An exposed strand edge needs backbone hydrogen-bond partners, hydrophobic side chains need cover, and charged groups need either water or a counter-charge. This site on an AsnC family protein from Pelagimonas varians poses all three problems at once, with a strand running beside a helix and both acidic and basic residues nearby.

Target sequence: MTCLFVQIQCRPGTTYKVADEIALREFHSELYSTSGQYELLMKLYVPEDEDVGKYINAKLMDIDGIERTFTTLTFKAF

Starting nanobody (VHH): QVQLQESGGGLVAAGGSLRLSCAASGNFYSIPKMGWYRQAPGKERELVASINSRGITEYADSVKGRFTISRDNAKNTVYLAMASLKPEDTAVYYCAARVQLTDPSSYREIRFEEYWGQGTQVTVSS

A model of the two together, with the target as the first chain:
Amino acid sequence: MTCLFVQIQCRPGTTYKVADEIALREFHSELYSTSGQYELLMKLYVPEDEDVGKYINAKLMDIDGIERTFTTLTFKAF
Amino acid sequence: QVQLQESGGGLVAAGGSLRLSCAASGNFYSIPKMGWYRQAPGKERELVASINSRGITEYADSVKGRFTISRDNAKNTVYLAMASLKPEDTAVYYCAARVQLTDPSSYREIRFEEYWGQGTQVTVSS
Repeated sequence: MTCLFVQIQCRPGTTYKVADEIALREFHSELYSTSGQYELLMKLYVPEDEDVGKYINAKLMDIDGIERTFTTLTFKAF
Repeated sequence: QVQLQESGGGLVAAGGSLRLSCAASGNFYSIPKMGWYRQAPGKERELVASINSRGITEYADSVKGRFTISRDNAKNTVYLAMASLKPEDTAVYYCAARVQLTDPSSYREIRFEEYWGQGTQVTVSS
């Protein structure tokens, strides 16, 4: 399993609806509302034999309100 | 850039039927959601029906049982079959699409935008 962080930019007024949908689908490990340029920060684990981009896209593409995501890979936990 | 082309509007008697079509073209990776909105004179634009890439649909209460949305993914086209039409269905009908612009193989950023058609007039006479 590869640990990833995804920042999610939401259309104004949709942040809690997007968060509720992610929570309902239960593919994340942690989900936070955040200050700054993005509304949500999601931590998730991707199977090592999966394409990271396709995996994330399949989980998020049908969630209304998401405008943009930025994905940060992790290499080592300390 | 993405373009939506609507067709199939017109004048029909009450109780009649129409079928709207909307085809998407341009540069995009996928279309997660397509739908129809309508706007009557002096009223706000409202959702009529939508359908996502998995075939899950949503309908306004005022059209349930009378309208059916469907899509042909190979043609990037959405359809609205309208039956039992009423004078209150008279409006300009707009196609809308939520489009994914980015190829997910570039995992760093995924980006979506909304696009609208020019509208097609539907008029239901008494």

Every gain, loss or lack of change below is a computed estimate, as is every structure; nothing is measured. Numbering is sequential along each chain rather than by an antibody scheme, and residues belong to the nanobody unless marked as the target's.

At the start, CDR3 pairs with the target strand and reaches across to the helix, while CDR1 and CDR2 sit near target Met61, Asp62 and Asp64. Each candidate is built on the current lead and compared with it.

## Candidate 1

Tyr29Phe/Tyr107Phe is predicted to be deleterious. Position 29 in CDR1 has no lasting target contact either way. In CDR3, Phe107 keeps tyrosine's packing against target Val52, Thr71 and Leu73 and adds Gly53, but the Ile110 backbone loses a hydrogen bond to target Thr69. Removing the hydroxyl may shift the loop.

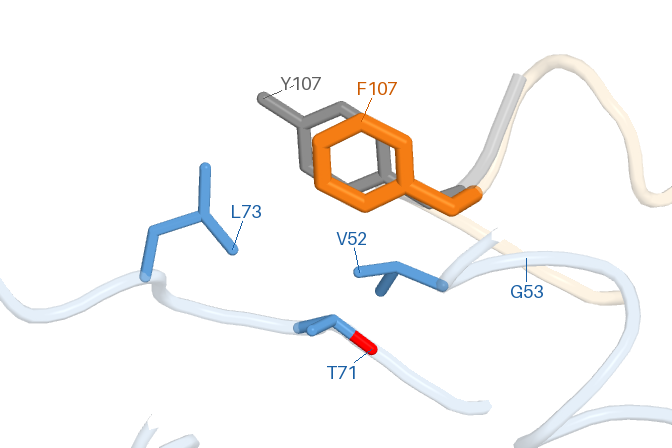
Tyr107Phe beside target Val52, Thr71 and Leu73, with the old side chain gray, the new one orange and target residues blue. In every panel, a dashed line is a polar contact in that particular model; the text goes by what most predictions agree on, which may be fewer bonds.

## Candidate 2

Arg98Tyr/Glu109Val is predicted to bind far worse, and no reliable bound arrangement emerges. In the lead's CDR3, Arg98 hydrogen-bonds to the backbone of target Ile63 and Ile66, and Glu109 forms a salt bridge with target Arg68. Tyrosine lacks arginine's spread of donors and valine has no charge, so either could be responsible.

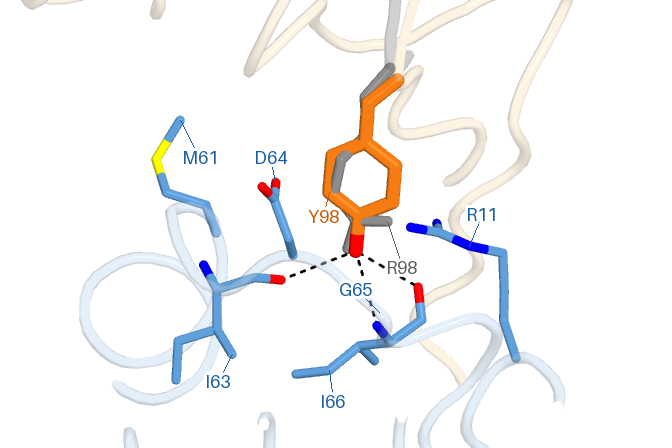
Arg98Tyr near target Ile63, Asp64 and Ile66.

## Candidate 3

The prediction for Pro104Thr/Arg108Tyr is worse binding. Thr104 extends proline's contact with target Asn57 to Gly53 and Lys54, while Tyr108 keeps the backbone pairing with target Thr71 and leans on Phe70. Added contacts do not explain a decline, though losing proline's rigidity might.

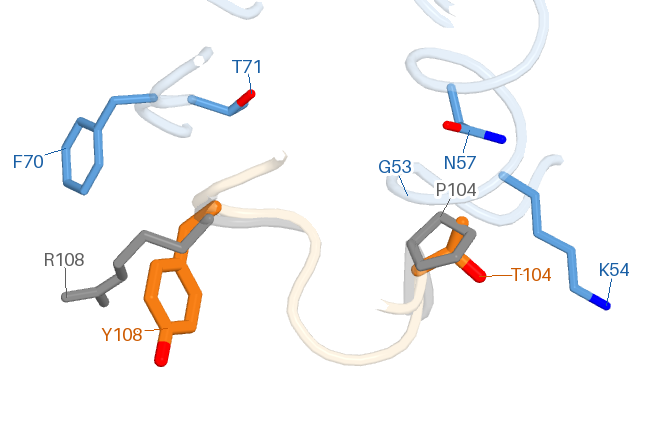
Pro104Thr/Arg108Tyr with target Lys54, Asn57 and Phe70.

## Candidate 4

Tyr107Phe/Arg108Gly is predicted to be damaging. Phe107 still covers target Val52 and Leu73 but gives up its packing and backbone hydrogen bond with target Thr71, and Ile110 again loses a hydrogen bond to target Thr69. Gly108 keeps its strand pairing, though its flexibility may loosen the neighbors.

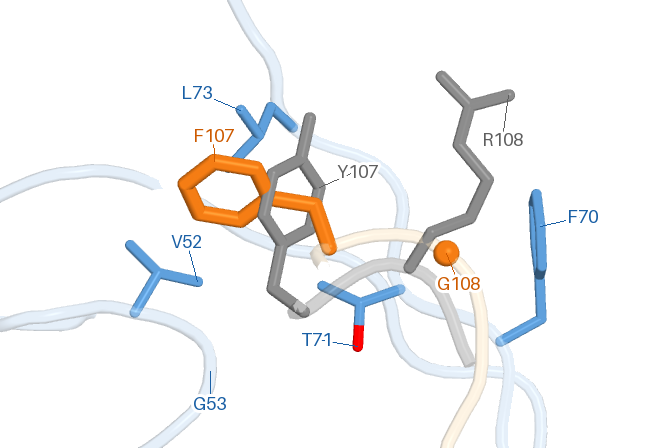
Tyr107Phe/Arg108Gly with target Val52, Thr71 and Leu73.

## Candidate 5

Pro32Phe/Phe112Val is predicted to be strongly deleterious. Either residue at CDR1 position 32 touches target Met61. Val112 holds the backbone pairing with target Glu67 but loses the ring's packing against target Met61 and Ile66, probably leaving that hydrophobic patch poorly covered. Pro104 and Ile110 also come away from target Asn57.

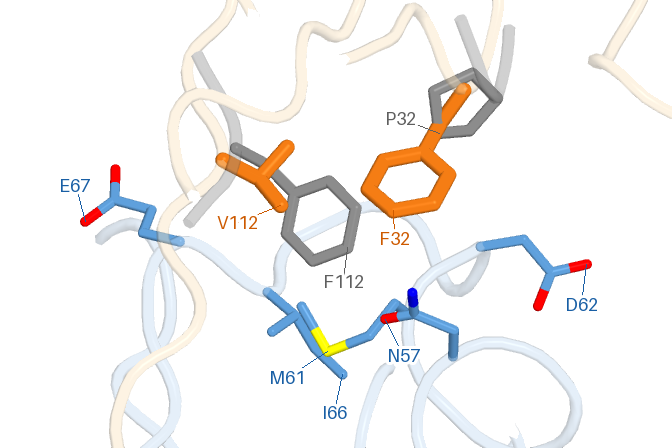
Pro32Phe/Phe112Val around target Met61 and Ile66.

## Candidate 6

With Pro104Asn/Phe112Leu, the nanobody is predicted to bind worse. Asn104 only grazes target Asn57, where proline rests against it. Leu112 reaches target Met61 and Glu67 but misses Ile66, suggesting that hydrophobicity without phenylalanine's reach is insufficient. Nearby contacts rearrange, and Arg54 loses its salt bridge to target Asp62.

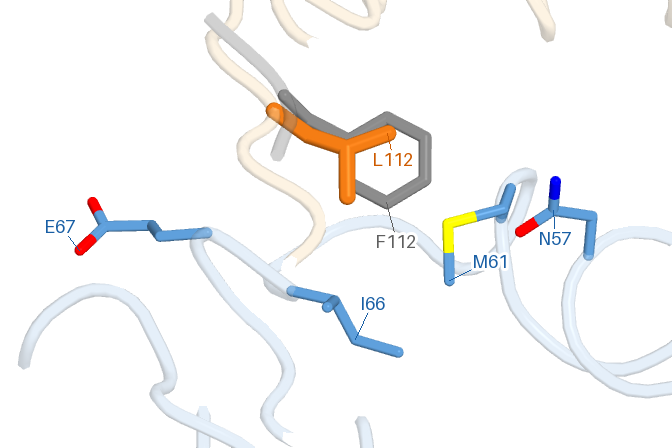
Phe112Leu beside target Met61, Ile66 and Glu67.

## Candidate 7

Ser30Arg/Ser105Asn is predicted to be beneficial and becomes the current lead. In CDR1, Arg30 lies against target Met61, which serine hardly reaches. In CDR3, Asn105 brings a previously unengaged position onto target Lys54. The backbones of Pro104 and Ser106 also gain hydrogen bonds to target Asn57, and Ile110 picks up target Ile56. Fuller coverage of the helix plausibly explains the gain, though the replacements' shares cannot be separated.

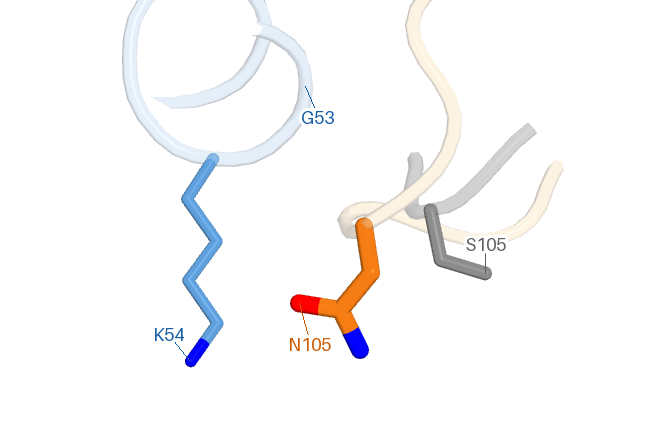
Ser105Asn next to target Gly53 and Lys54.

## Candidate 8

Pro32Val/Ser106Asp is predicted to be advantageous, and both replacements carry forward. Val32 touches target Met61 as proline does, and Asp106 retains the backbone hydrogen bond to target Asn57. These unchanged contacts leave the improvement unexplained.

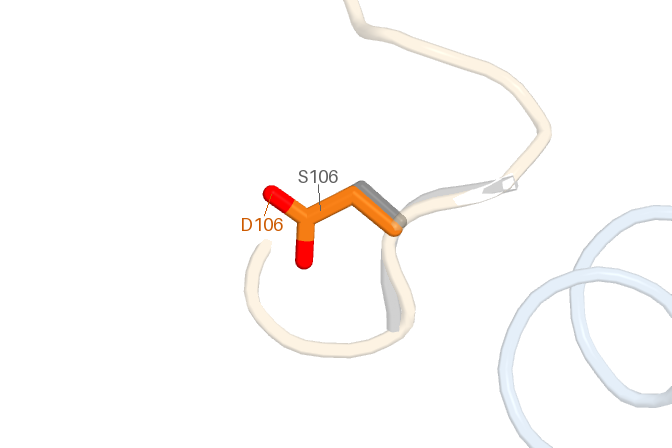
Ser106Asp, with no target residue close enough to draw.

## Candidate 9

Pro104Arg/Tyr107Met is predicted to be severely damaging, with no dependable placement on the target. In the lead, Pro104 sits against target Asn57 and Tyr107 spans target Val52, Thr71 and Leu73. Exchanging both rings for flexible chains may cost CDR3 its shape along with its packing.

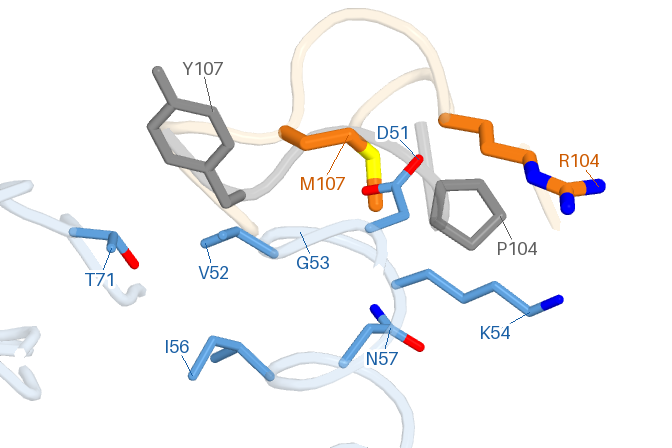
Pro104Arg/Tyr107Met with target Val52, Asn57 and Thr71.

## Candidate 10

Ile56Thr/Arg108Glu is predicted to bind worse. Position 56 in CDR2 stays off the interface, and Glu108 preserves the backbone pairing with target Thr71. Arg30 gains a hydrogen bond to target Asn57 and Arg111 meets target Arg68, but Pro104 loses its hydrogen bond to target Asn57 and Asn105 leaves target Lys54. Those losses along the helix may outweigh the gains.

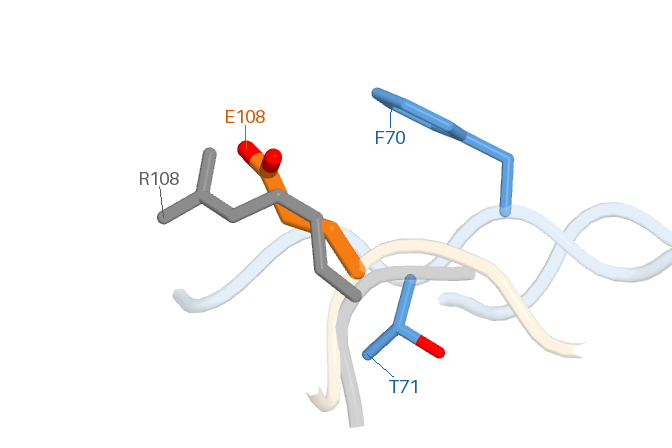
Arg108Glu beside target Phe70 and Thr71.

## Candidate 11

For Glu58Asn/Arg108Glu, the predicted effect is deleterious. Position 58 in CDR2 has no persistent target partner before or after. Glu108 adds packing against target Phe70, yet the Pro104 and Asp106 backbones release target Asn57, and Asn105 parts from target Lys54. A looser fit on the helix is again a possible cause.

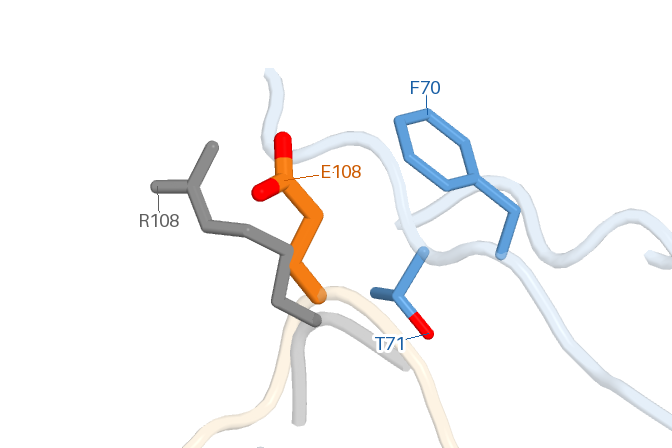
Arg108Glu with target strand residues Phe70 and Thr71.

## Candidate 12

Arg98Tyr/Glu109Met is predicted to be highly damaging and yields no trustworthy complex. Methionine could in principle mimic glutamate's packing against target Arg68 and Phe70, but not its salt bridge. As in candidate 2, that charge disappears together with the arginine that bonds to the target backbone, so neither loss is isolated.

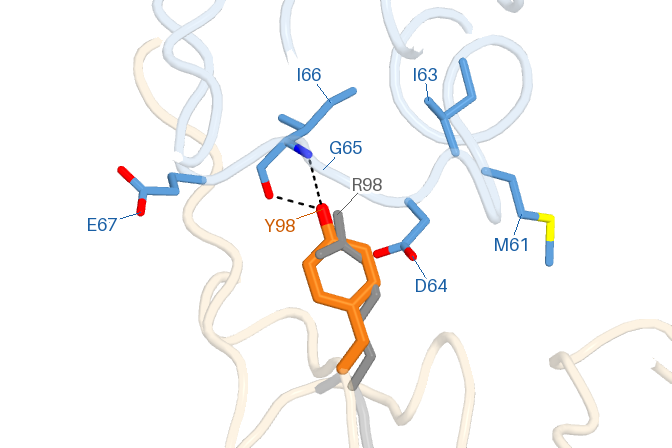
Arg98Tyr near target Ile63, Gly65 and Ile66.

## Candidate 13

Val32Phe/Arg98Lys is predicted to bind much worse, and its position on the target is uncertain. Lysine keeps the charge but may be unable to bridge the backbone of target Ile63 and Ile66 as arginine's broad guanidinium does. Phe32 could also crowd target Met61, where valine fits.

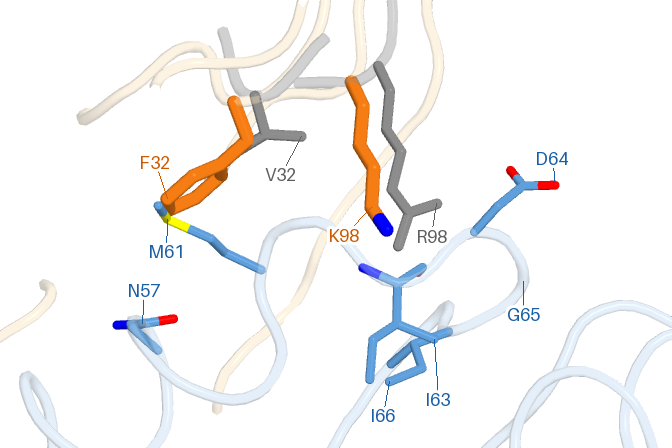
Val32Phe/Arg98Lys with target Met61, Ile63 and Ile66.

## Candidate 14

Arg108Glu/Glu113Lys is predicted to bind better and becomes the current lead. Glu108 keeps the backbone pairing with target Thr71, position 113 in CDR3 makes no stable target contact either way, and Arg111 gains packing against target Arg68.

That gain also appears in candidates 10 and 11, so it cannot explain the difference. Here, however, the helix contacts survive. The opposite charge swaps also preserve CDR3's net charge, which may help, although Glu113Lys is not tested alone.

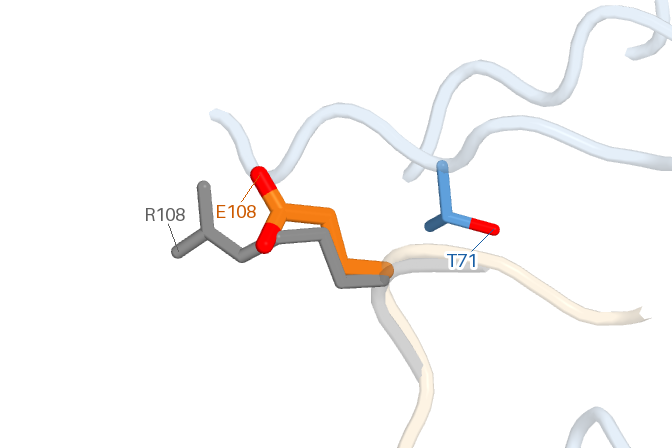
Arg108Glu next to target Thr71.

## Candidate 15

A large deleterious effect is predicted for Asn52Gly/Asp103Leu. Asn52 in CDR2 only brushes target Asp62, as Asp103 in CDR3 does target Asn57, and neither replacement maintains contact. Their neighbors suffer too: Ser53 loses its hydrogen bond to target Asp62, and Pro104 loses both packing and hydrogen bonding with target Asn57. The original residues may therefore serve to shape their loops.

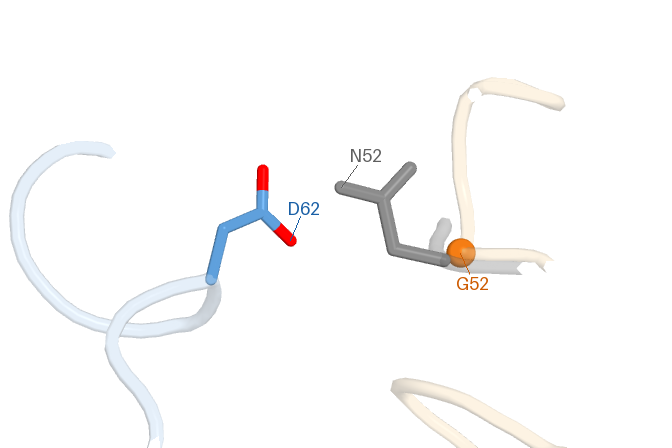
Asn52Gly beside target Asp62.

## Candidate 16

Arg98His/Tyr107Phe is predicted to bind far worse, with no convincing bound structure. Histidine is shorter than arginine and mostly neutral, so it probably serves the backbone of target Ile63 and Ile66 poorly. Phe107 still allows a defined complex in candidates 1 and 4, which casts suspicion on position 98 without proving it.

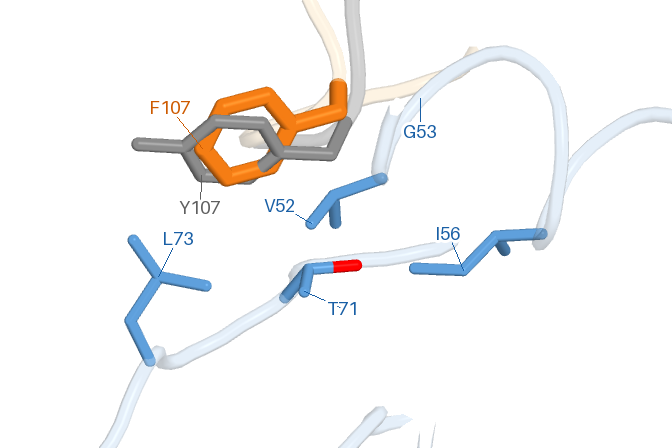
Tyr107Phe among target Val52, Ile56, Thr71 and Leu73.

## Candidate 17

Glu109Asp/Glu114Lys is predicted to be very damaging. The shorter Asp109 retains the salt bridge with target Arg68 and the contact with Phe70. Near the end of CDR3, Lys114 abandons glutamate's salt bridge to target Arg11. Reversing that charge is the likelier culprit, though hydrogen bonds from Ser53 and Pro104 also vanish.

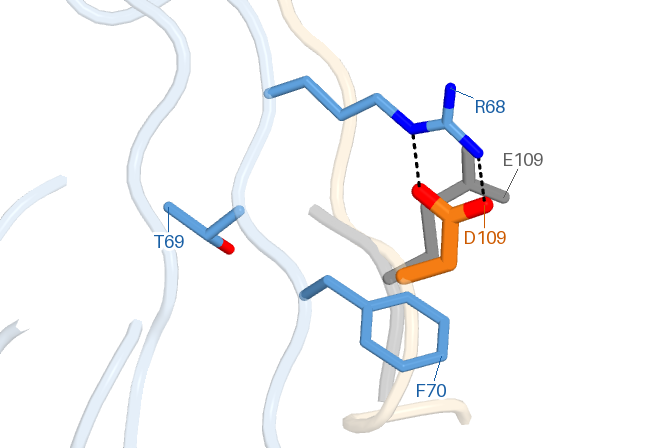
Glu109Asp beside target Arg68 and Phe70.

## Candidate 18

Glu109Gln/Ile110Phe is predicted to be strongly deleterious. Gln109 still touches target Phe70 but cannot form the salt bridge with target Arg68. Phe110 keeps the strand pairing and adds target Gly53 to its helix contacts, while Pro104 and Asp106 lose their backbone hydrogen bonds to target Asn57. Both the lost charge and the extra bulk may contribute.

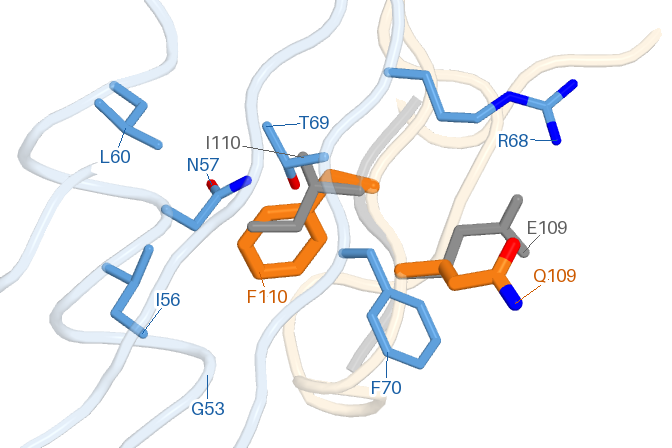
Glu109Gln/Ile110Phe with target Ile56, Asn57, Arg68 and Phe70.

## Candidate 19

Ile31Pro/Glu58Asn is predicted to be roughly neutral, so the current lead stays. Neither position, in CDR1 and CDR2 respectively, engages the target consistently before or after, which may explain the tolerance. Asn52 settles against target Asp62 without evident benefit.

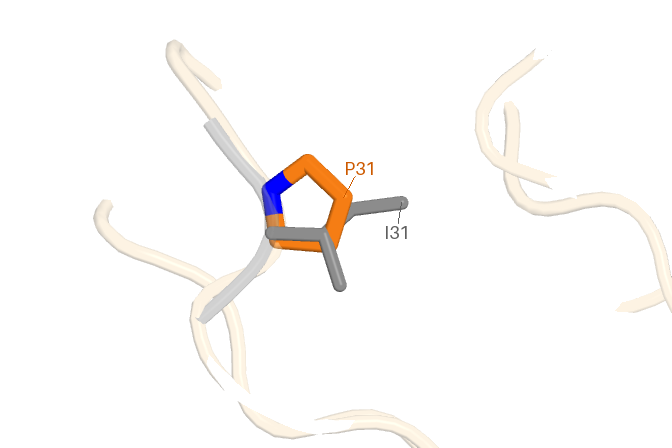
Ile31Pro, with no target residue near enough to show.

## The resulting design

The best design is candidate 14, which carries Ser30Arg/Pro32Val/Ser105Asn/Ser106Asp/Arg108Glu/Glu113Lys and is predicted to bind far better than the starting nanobody, with a confidently modelled interface.

Final sequence: QVQLQESGGGLVAAGGSLRLSCAASGNFYRIVKMGWYRQAPGKERELVASINSRGITEYADSVKGRFTISRDNAKNTVYLAMASLKPEDTAVYYCAARVQLTDPNDYEEIRFKEYWGQGTQVTVSS

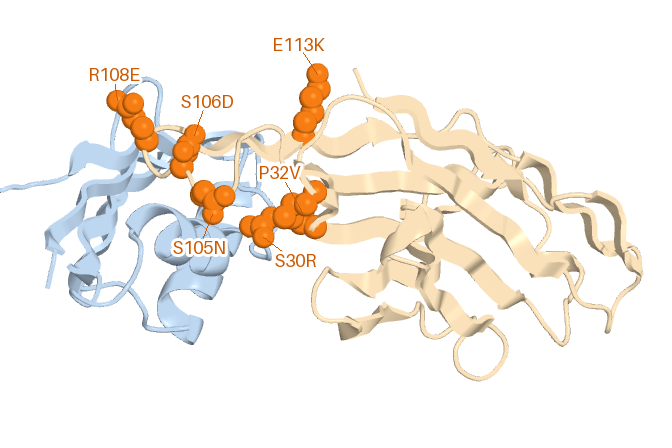
The whole final complex, with the target pale blue, the binder pale orange and side chains that differ from the start as orange spheres.

The predictions favor a CDR3 whose backbone at 108, 110 and 112 pairs with target Thr71, Thr69 and Glu67. Around that pairing they favor well-fitted hydrophobic side chains: Tyr107 over target Val52 and Leu73, Ile110 against the helix, and aromatic Phe112 across target Met61 and Ile66. Arg30 and compact Val32 add cover for target Met61, while Pro104, Asn105 and Asp106 hold the loop along target Lys54 and Asn57.

The preferred polar anchors are arginine at 98 for the backbone of target Ile63 and Ile66, and acids at 109 and 114 for target Arg68 and Arg11. Lys33 and Arg54, never replaced, complement target Asp64 and Asp62. Glu108 is favored only in company with Lys113.

Since replacements always come in pairs, these single-position preferences remain inferences. With that caveat, the predictions argue against replacing Arg98 or Tyr107, removing the anchoring acids, shrinking Phe112, enlarging positions 32 or 110, and disturbing Asn52, Asp103 or Pro104, which appear to keep the loops in place.